Q: One tyrosine on a target helix is ringed by side chains from both antibody chains. What are these molecules?

A: The target is a LuxR family transcriptional regulator from Streptomyces, and the binder is an antibody Fv. Every structure and outcome here is computed, and none comes from an experiment.

Q: Here is the target: MTAPALPGPSPHGGGPAPYLTDTQTLVLHRFAEGHTCRQIARELGVSEVTVRGYSQRLQGALGAETIAHAVHLAHQLGMLNDLPRSVRRGLSPELVEVLRLVAAGMPDSRIAQVLDRPVYTVSDQVKRLRQRLGARDRSHAAVLGMAAGLVRPQDIDAA

And the starting Fv: VH: QVQLVQSGAEVKKPGASVKVSCKASGYTFTSSVIEWVRQAPRQGLEWMGEIYPNDGDSRLNQKFKDRVTMTRDTSTSTVYMELSSLRSEDTAVYYCARGRGKIPFAYWGQGTLVTVSS VL: DIVMTQTPLSLSVTPGQPASISCRSSQSLLYDYGITALYWYLHKPGQPPQLLIYEASNRVSGVPDRFSGSGSGTDFTLKISRVEAEDVGVYYCMQGRQSPPTFGGGTKVEIK

How do they meet?

A: That tyrosine, Y120, hydrogen-bonds to heavy-chain E35 and rests against heavy-chain P104 and light-chain P101. Nearby, the target's D116, D124 and R128 form salt bridges with the heavy chain. Numbering is sequential along each chain, and residues without a chain label are the target's. Each round is compared with the template, the best design so far.

Q: Would heavy-chain R100H + light-chain S99Q outcompete the starting design?

A: Plausibly it would, by prediction, and it becomes the template. Light-chain S99 only grazes Y120, while the longer glutamine lies against both Y120 and D124. Heavy-chain position 100 skims D116 with either side chain, so the glutamine seems the likelier contributor, though neither mutation is isolated.

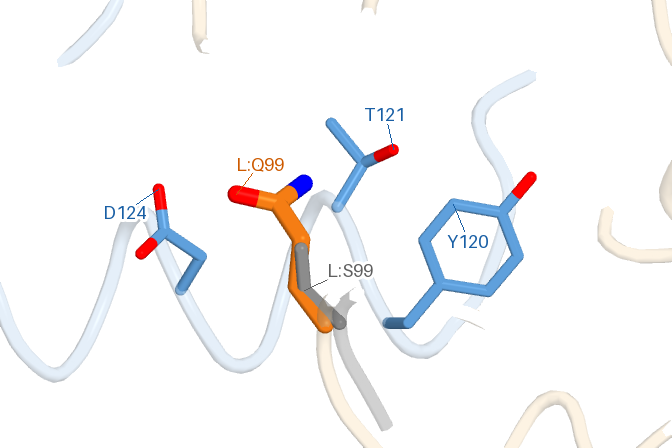
Light-chain S99Q, with the old side chain gray, the new one orange, and target Y120, T121 and D124 blue. Only one of the repeated predictions is pictured each time, with dashes for its possible hydrogen bonds; the text goes by what most predictions agree on, which may be fewer bonds.

Q: Does heavy-chain N54R + K102R favour or disfavour binding?

A: It favours predicted binding, and both mutations carry forward. Heavy-chain position 54 trades a hydrogen bond to E94 for a salt bridge with E97, and a long cation plausibly suits that acidic patch. Heavy-chain R102 does what the lysine does, touching S109, A112 and V119 and keeping a backbone hydrogen bond with Q113.

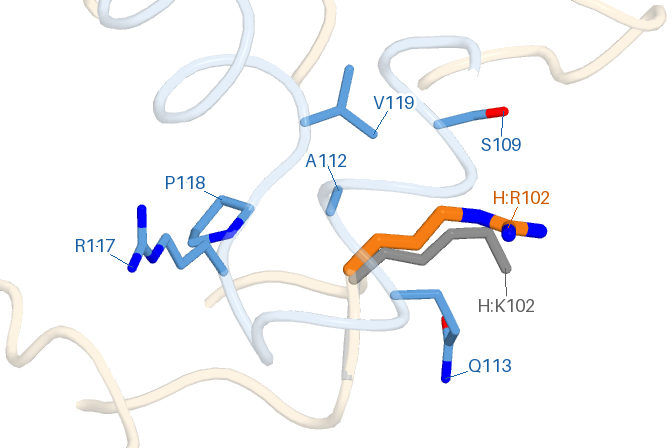
Heavy-chain K102R beside target S109, A112, Q113 and V119.

Q: Is heavy-chain E35Y + light-chain Y31T + P101L a stronger binder than the template, or a weaker one?

A: A far weaker one in the prediction, so the template stays. No reliable pose emerges, leaving only the old contacts to reason from. Heavy-chain E35 and light-chain P101 both hold Y120, while light-chain Y31 hydrogen-bonds to D108 and covers S109 and V119. Larger residues may crowd Y120, and threonine lacks the ring's reach.

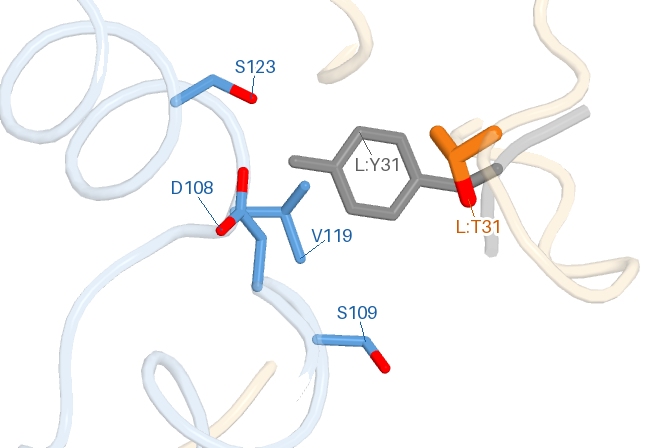
Light-chain Y31T near target D108, S109, V119 and S123.

Q: Should I expect heavy-chain Y52F + light-chain G96L to leave binding intact, or change it?

A: Expect a large change for the worse, with the complex too uncertain to interpret. Phenylalanine lacks the hydroxyl that lets heavy-chain Y52 hydrogen-bond to R128. Light-chain G96 sits at the edge of V119 and Y120, where there may be no room for leucine. This round cannot separate the two effects.

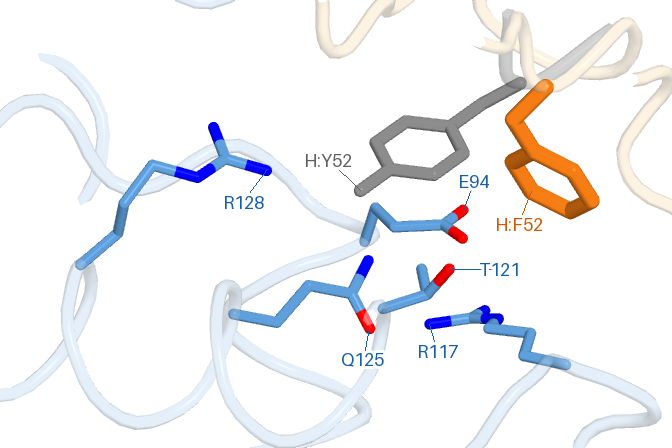
Heavy-chain Y52F near target T121, Q125 and R128.

Q: Would heavy-chain F105Y + light-chain D32K + G96W outcompete the template?

A: No, it is predicted to lose heavily, and its placement is unresolved. Light-chain D32 hydrogen-bonds to S109 and to the backbone of D108 and S109, an acceptor's role that lysine cannot fill. The other two mutations add bulk near Y120, so crowding may also contribute.

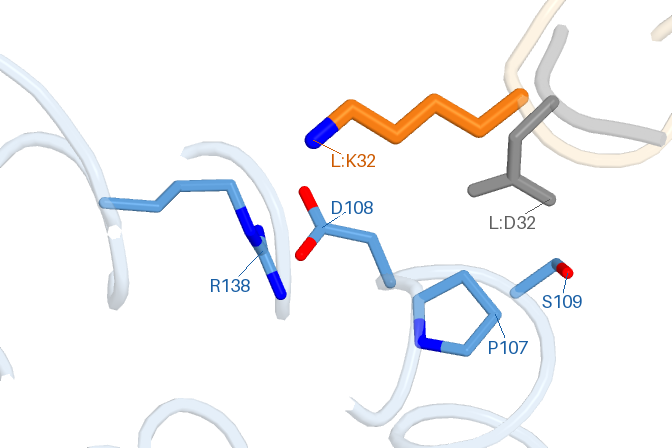
Light-chain D32K beside target P107, D108 and S109.

Q: Does heavy-chain S31T + F105L favour or disfavour binding?

A: Neither, as modelled, and the template is kept. Heavy-chain position 31 still brushes L115 and D116, and heavy-chain position 105 still brushes Y120. Such marginal contacts seem to tolerate modest changes. Heavy-chain R102 gains a backbone hydrogen bond with V119, without evident benefit.

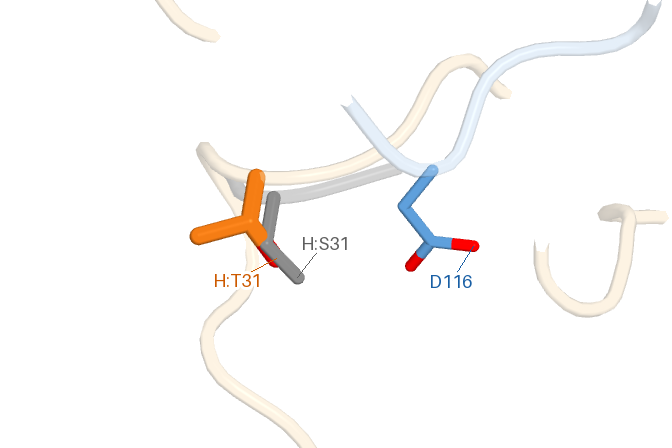
Heavy-chain S31T next to target D116.

Q: Which describes heavy-chain G101H + F105Y + light-chain P101L, stronger or weaker?

A: Much weaker, by prediction, with no dependable structure. Heavy-chain G101 uses its backbone to hydrogen-bond with D116 and R117, a close approach that a side chain could obstruct. The other mutations both alter the surroundings of Y120, so the cause cannot be pinned down.

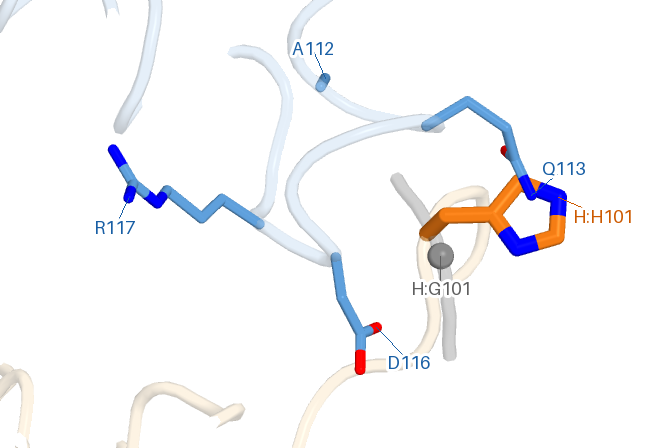
Heavy-chain G101H near target A112, Q113, D116 and R117.

Q: Should heavy-chain S31H + R59E + light-chain Q99N leave binding intact?

A: No, it is expected to worsen it. Heavy-chain R59 forms a salt bridge with D124, whereas glutamate puts one acid beside another, the likeliest cost. Light-chain N99 hydrogen-bonds to D124 but gives up the glutamine's packing against Y120. Heavy-chain H31 stays peripheral.

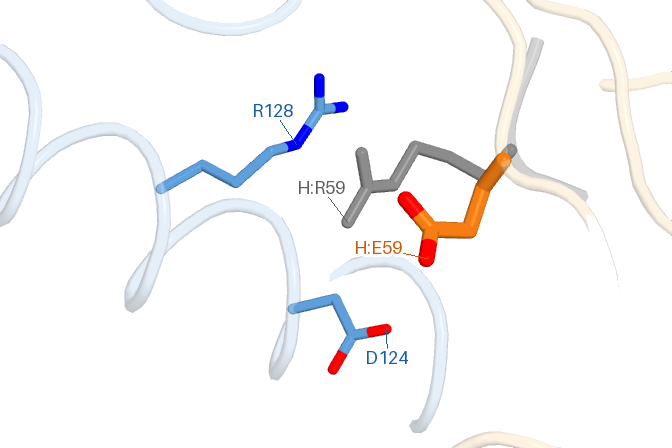
Heavy-chain R59E with target D124 and R128.

Q: Would heavy-chain R102T + light-chain P101L outcompete the template?

A: No, it falls far behind in the prediction, and its contacts cannot be trusted. Threonine is probably too short to span S109, A112 and V119 as heavy-chain R102 does. Light-chain P101L replaces a ring lying against Y120 and features in three heavy losses, although never alone.

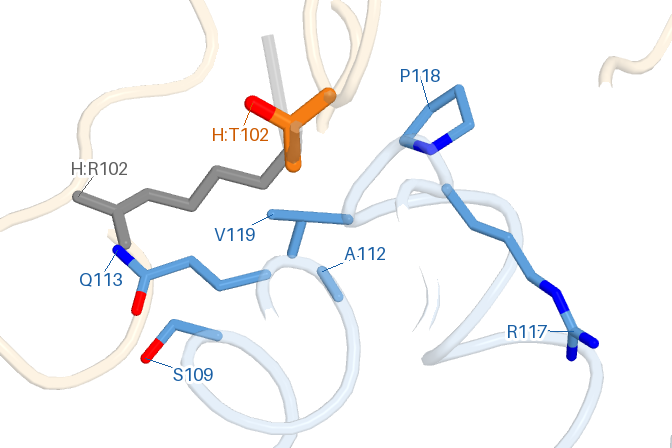
Heavy-chain R102T near target S109, A112, Q113 and V119.

Q: Does heavy-chain R54D + D57E + G101Y favour or disfavour binding?

A: It strongly disfavours computed binding, and no clear pose results. Heavy-chain R54D turns the partner of E97 into a like charge, heavy-chain D57E lengthens the acid paired with R128, and heavy-chain G101Y adds a ring where the backbone meets D116 and R117. Any of these could be responsible.

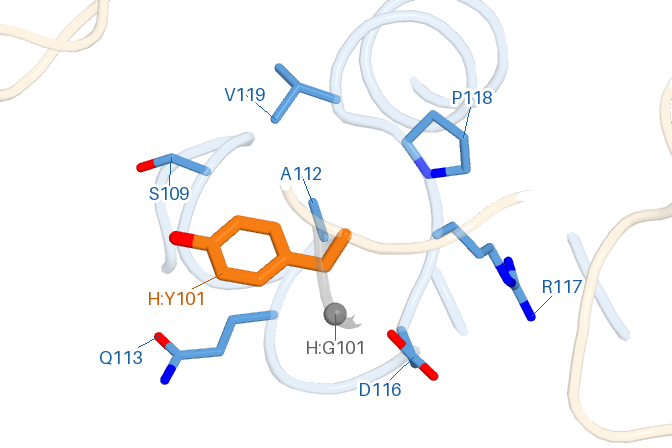
Heavy-chain G101Y among target Q113, D116, R117 and P118.

Q: Is heavy-chain R98F + G99R + light-chain Y31F stronger or weaker than the template?

A: It is predicted to be far weaker, with an uncertain binding mode. Phenylalanine can replace neither the salt bridge from heavy-chain R98 to D116 nor the hydrogen bond from light-chain Y31 to D108. Heavy-chain G99 hardly reaches D116, and an arginine there might distort the loop.

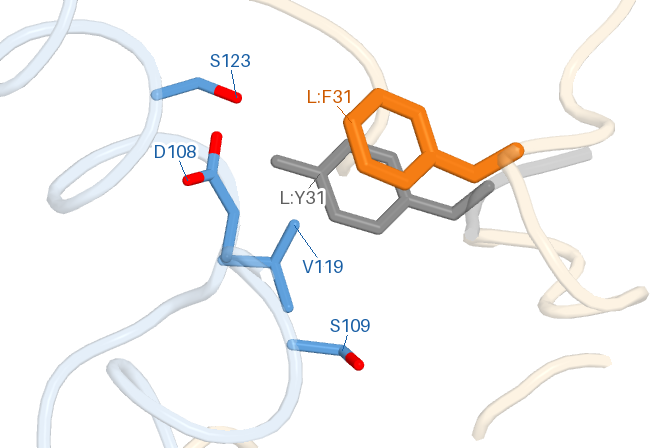
Light-chain Y31F beside target D108, S109, V119 and S123.

Q: Should I expect heavy-chain R54N + light-chain Q99K to change binding?

A: Yes, for the worse, as modelled. Heavy-chain N54 loses the E97 salt bridge and merely skims P93. Light-chain K99 keeps its packing and gains a salt bridge with D124, but heavy-chain R59 loses its own, so D124 may simply be swapping partners. The hydrogen bond from heavy-chain Y52 to R128 also goes.

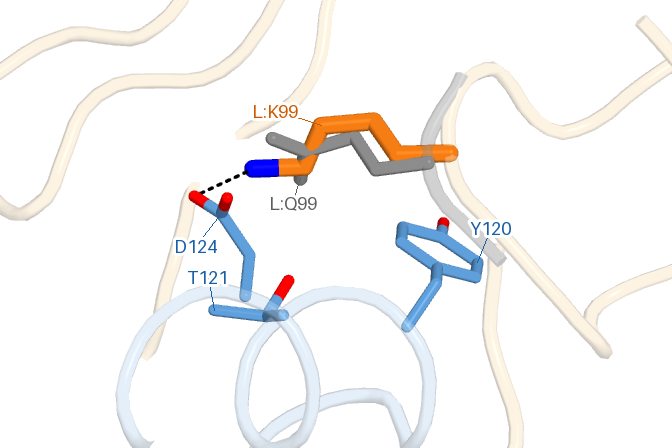
Light-chain Q99K with target Y120, T121 and D124.

Q: Would heavy-chain S32Y + R102T outcompete the template?

A: No, it is expected to lose. Heavy-chain Y32 presses against D116, which the serine scarcely reaches, but D116 loses its salt bridge with heavy-chain R98 and its hydrogen bond with heavy-chain G101. Heavy-chain T102 touches A112 and Q113 while letting go of S109 and V119. The new packing seems a poor exchange for those contacts.

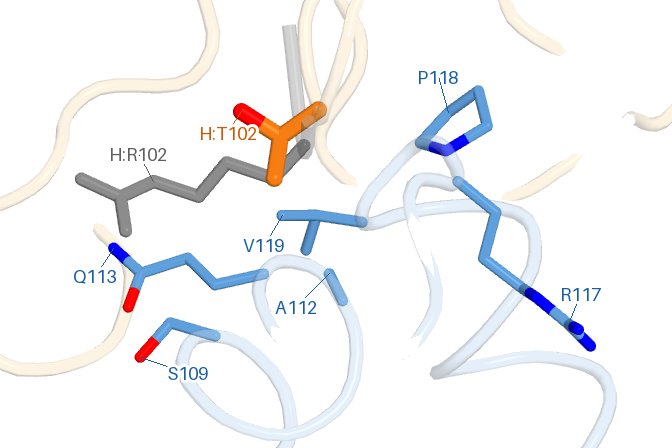
Heavy-chain R102T alongside target S109, A112, Q113 and V119.

Q: Does heavy-chain Y52F + H100R + light-chain Y33E favour or disfavour binding?

A: It favours predicted binding, and this variant becomes the template. Light-chain E33 keeps the tyrosine's contact with P107 and adds a salt bridge to R110, a plausible but unisolated source of the gain. Heavy-chain F52 gives up Q125 and the R128 hydrogen bond, settling against E94, R117 and T121. Its acceptance here points toward light-chain G96L as the trouble in their shared round. Heavy-chain position 100 returns to arginine and still just grazes D116.

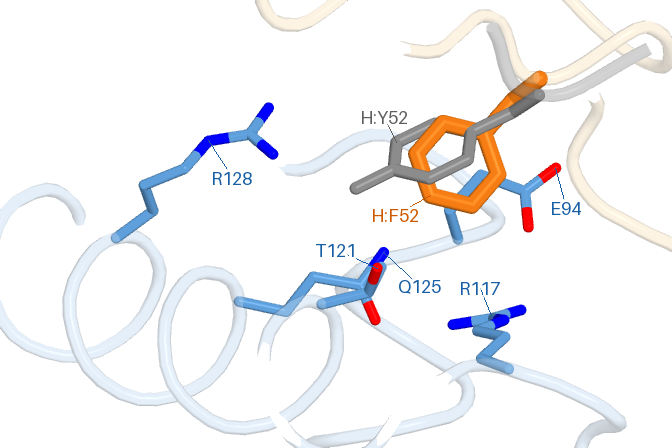
Heavy-chain Y52F among target E94, R117, T121, Q125 and R128.

Q: Is heavy-chain E50H + R102L + light-chain R97N a stronger binder or a weaker one?

A: A much weaker one, as computed. Heavy-chain H50 still touches T121 but loses the glutamate's hydrogen bond. Heavy-chain L102 loses V119 and the hydrogen bond with Q113, while light-chain position 97 remains marginal. The backbone bond between heavy-chain G101 and R117 and the bridge between light-chain E33 and R110 also vanish, suggesting a wider shift.

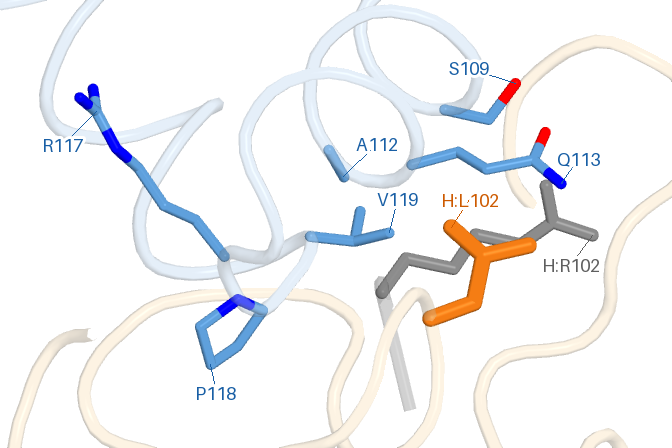
Heavy-chain R102L near target S109, A112, Q113 and V119.

Q: Should I expect heavy-chain P104I + light-chain D32N to leave binding intact, or change it?

A: Expect it to become far worse. Despite its similar shape, light-chain N32 loses the aspartate's hydrogen bonds to D108 and S109 and only rests on P107, so the charge may matter. Heavy-chain I104 still covers P118 and Y120, but heavy-chain G101 and R102 lose their bonds to R117 and Q113 respectively. Perhaps the proline holds that loop in shape.

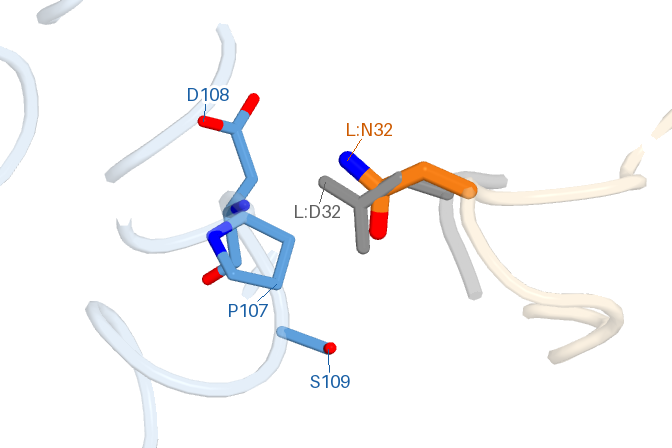
Light-chain D32N next to target P107, D108 and S109.

Q: Which design ranks best overall?

A: The one carrying heavy-chain Y52F + N54R + K102R + light-chain Y33E + S99Q. It is predicted to bind far better than the start, with a confidently modelled interface.

Its sequence is: VH: QVQLVQSGAEVKKPGASVKVSCKASGYTFTSSVIEWVRQAPRQGLEWMGEIFPRDGDSRLNQKFKDRVTMTRDTSTSTVYMELSSLRSEDTAVYYCARGRGRIPFAYWGQGTLVTVSS VL: DIVMTQTPLSLSVTPGQPASISCRSSQSLLYDEGITALYWYLHKPGQPPQLLIYEASNRVSGVPDRFSGSGSGTDFTLKISRVEAEDVGVYYCMQGRQQPPTFGGGTKVEIK

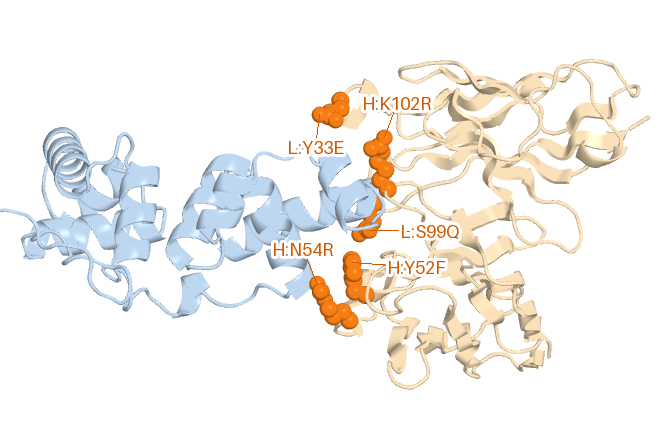
The whole final complex, with the target pale blue, the binder pale orange, and side chains that differ from the start as orange spheres.

Q: What does this target want from a binder?

A: The predictions favour a snug seat for Y120, made of an acid at heavy-chain 35, prolines at heavy-chain 104 and light-chain 101, and glutamine at light-chain 99. Beside it, heavy-chain E50 hydrogen-bonds to T121, and heavy-chain 52 supplies a ring whose hydroxyl appears dispensable.

Around that centre they favour complementary charges: heavy-chain R54 for E94 and E97, heavy-chain R59 for D124, heavy-chain R98 for D116, heavy-chain D57 for R128, and light-chain E33 for R110. They also favour aspartate at light-chain 32 against the backbone of D108 and S109, glycine at heavy-chain 101 against D116 and R117, and the reach of heavy-chain R102 and light-chain Y31 across S109 and V119.

They disfavour bulk at light-chain G96 or heavy-chain G101, replacing the prolines beside Y120, shortening heavy-chain R102, and neutralising or reversing the paired charges. Because the mutations come in groups, each preference for a single position remains an inference.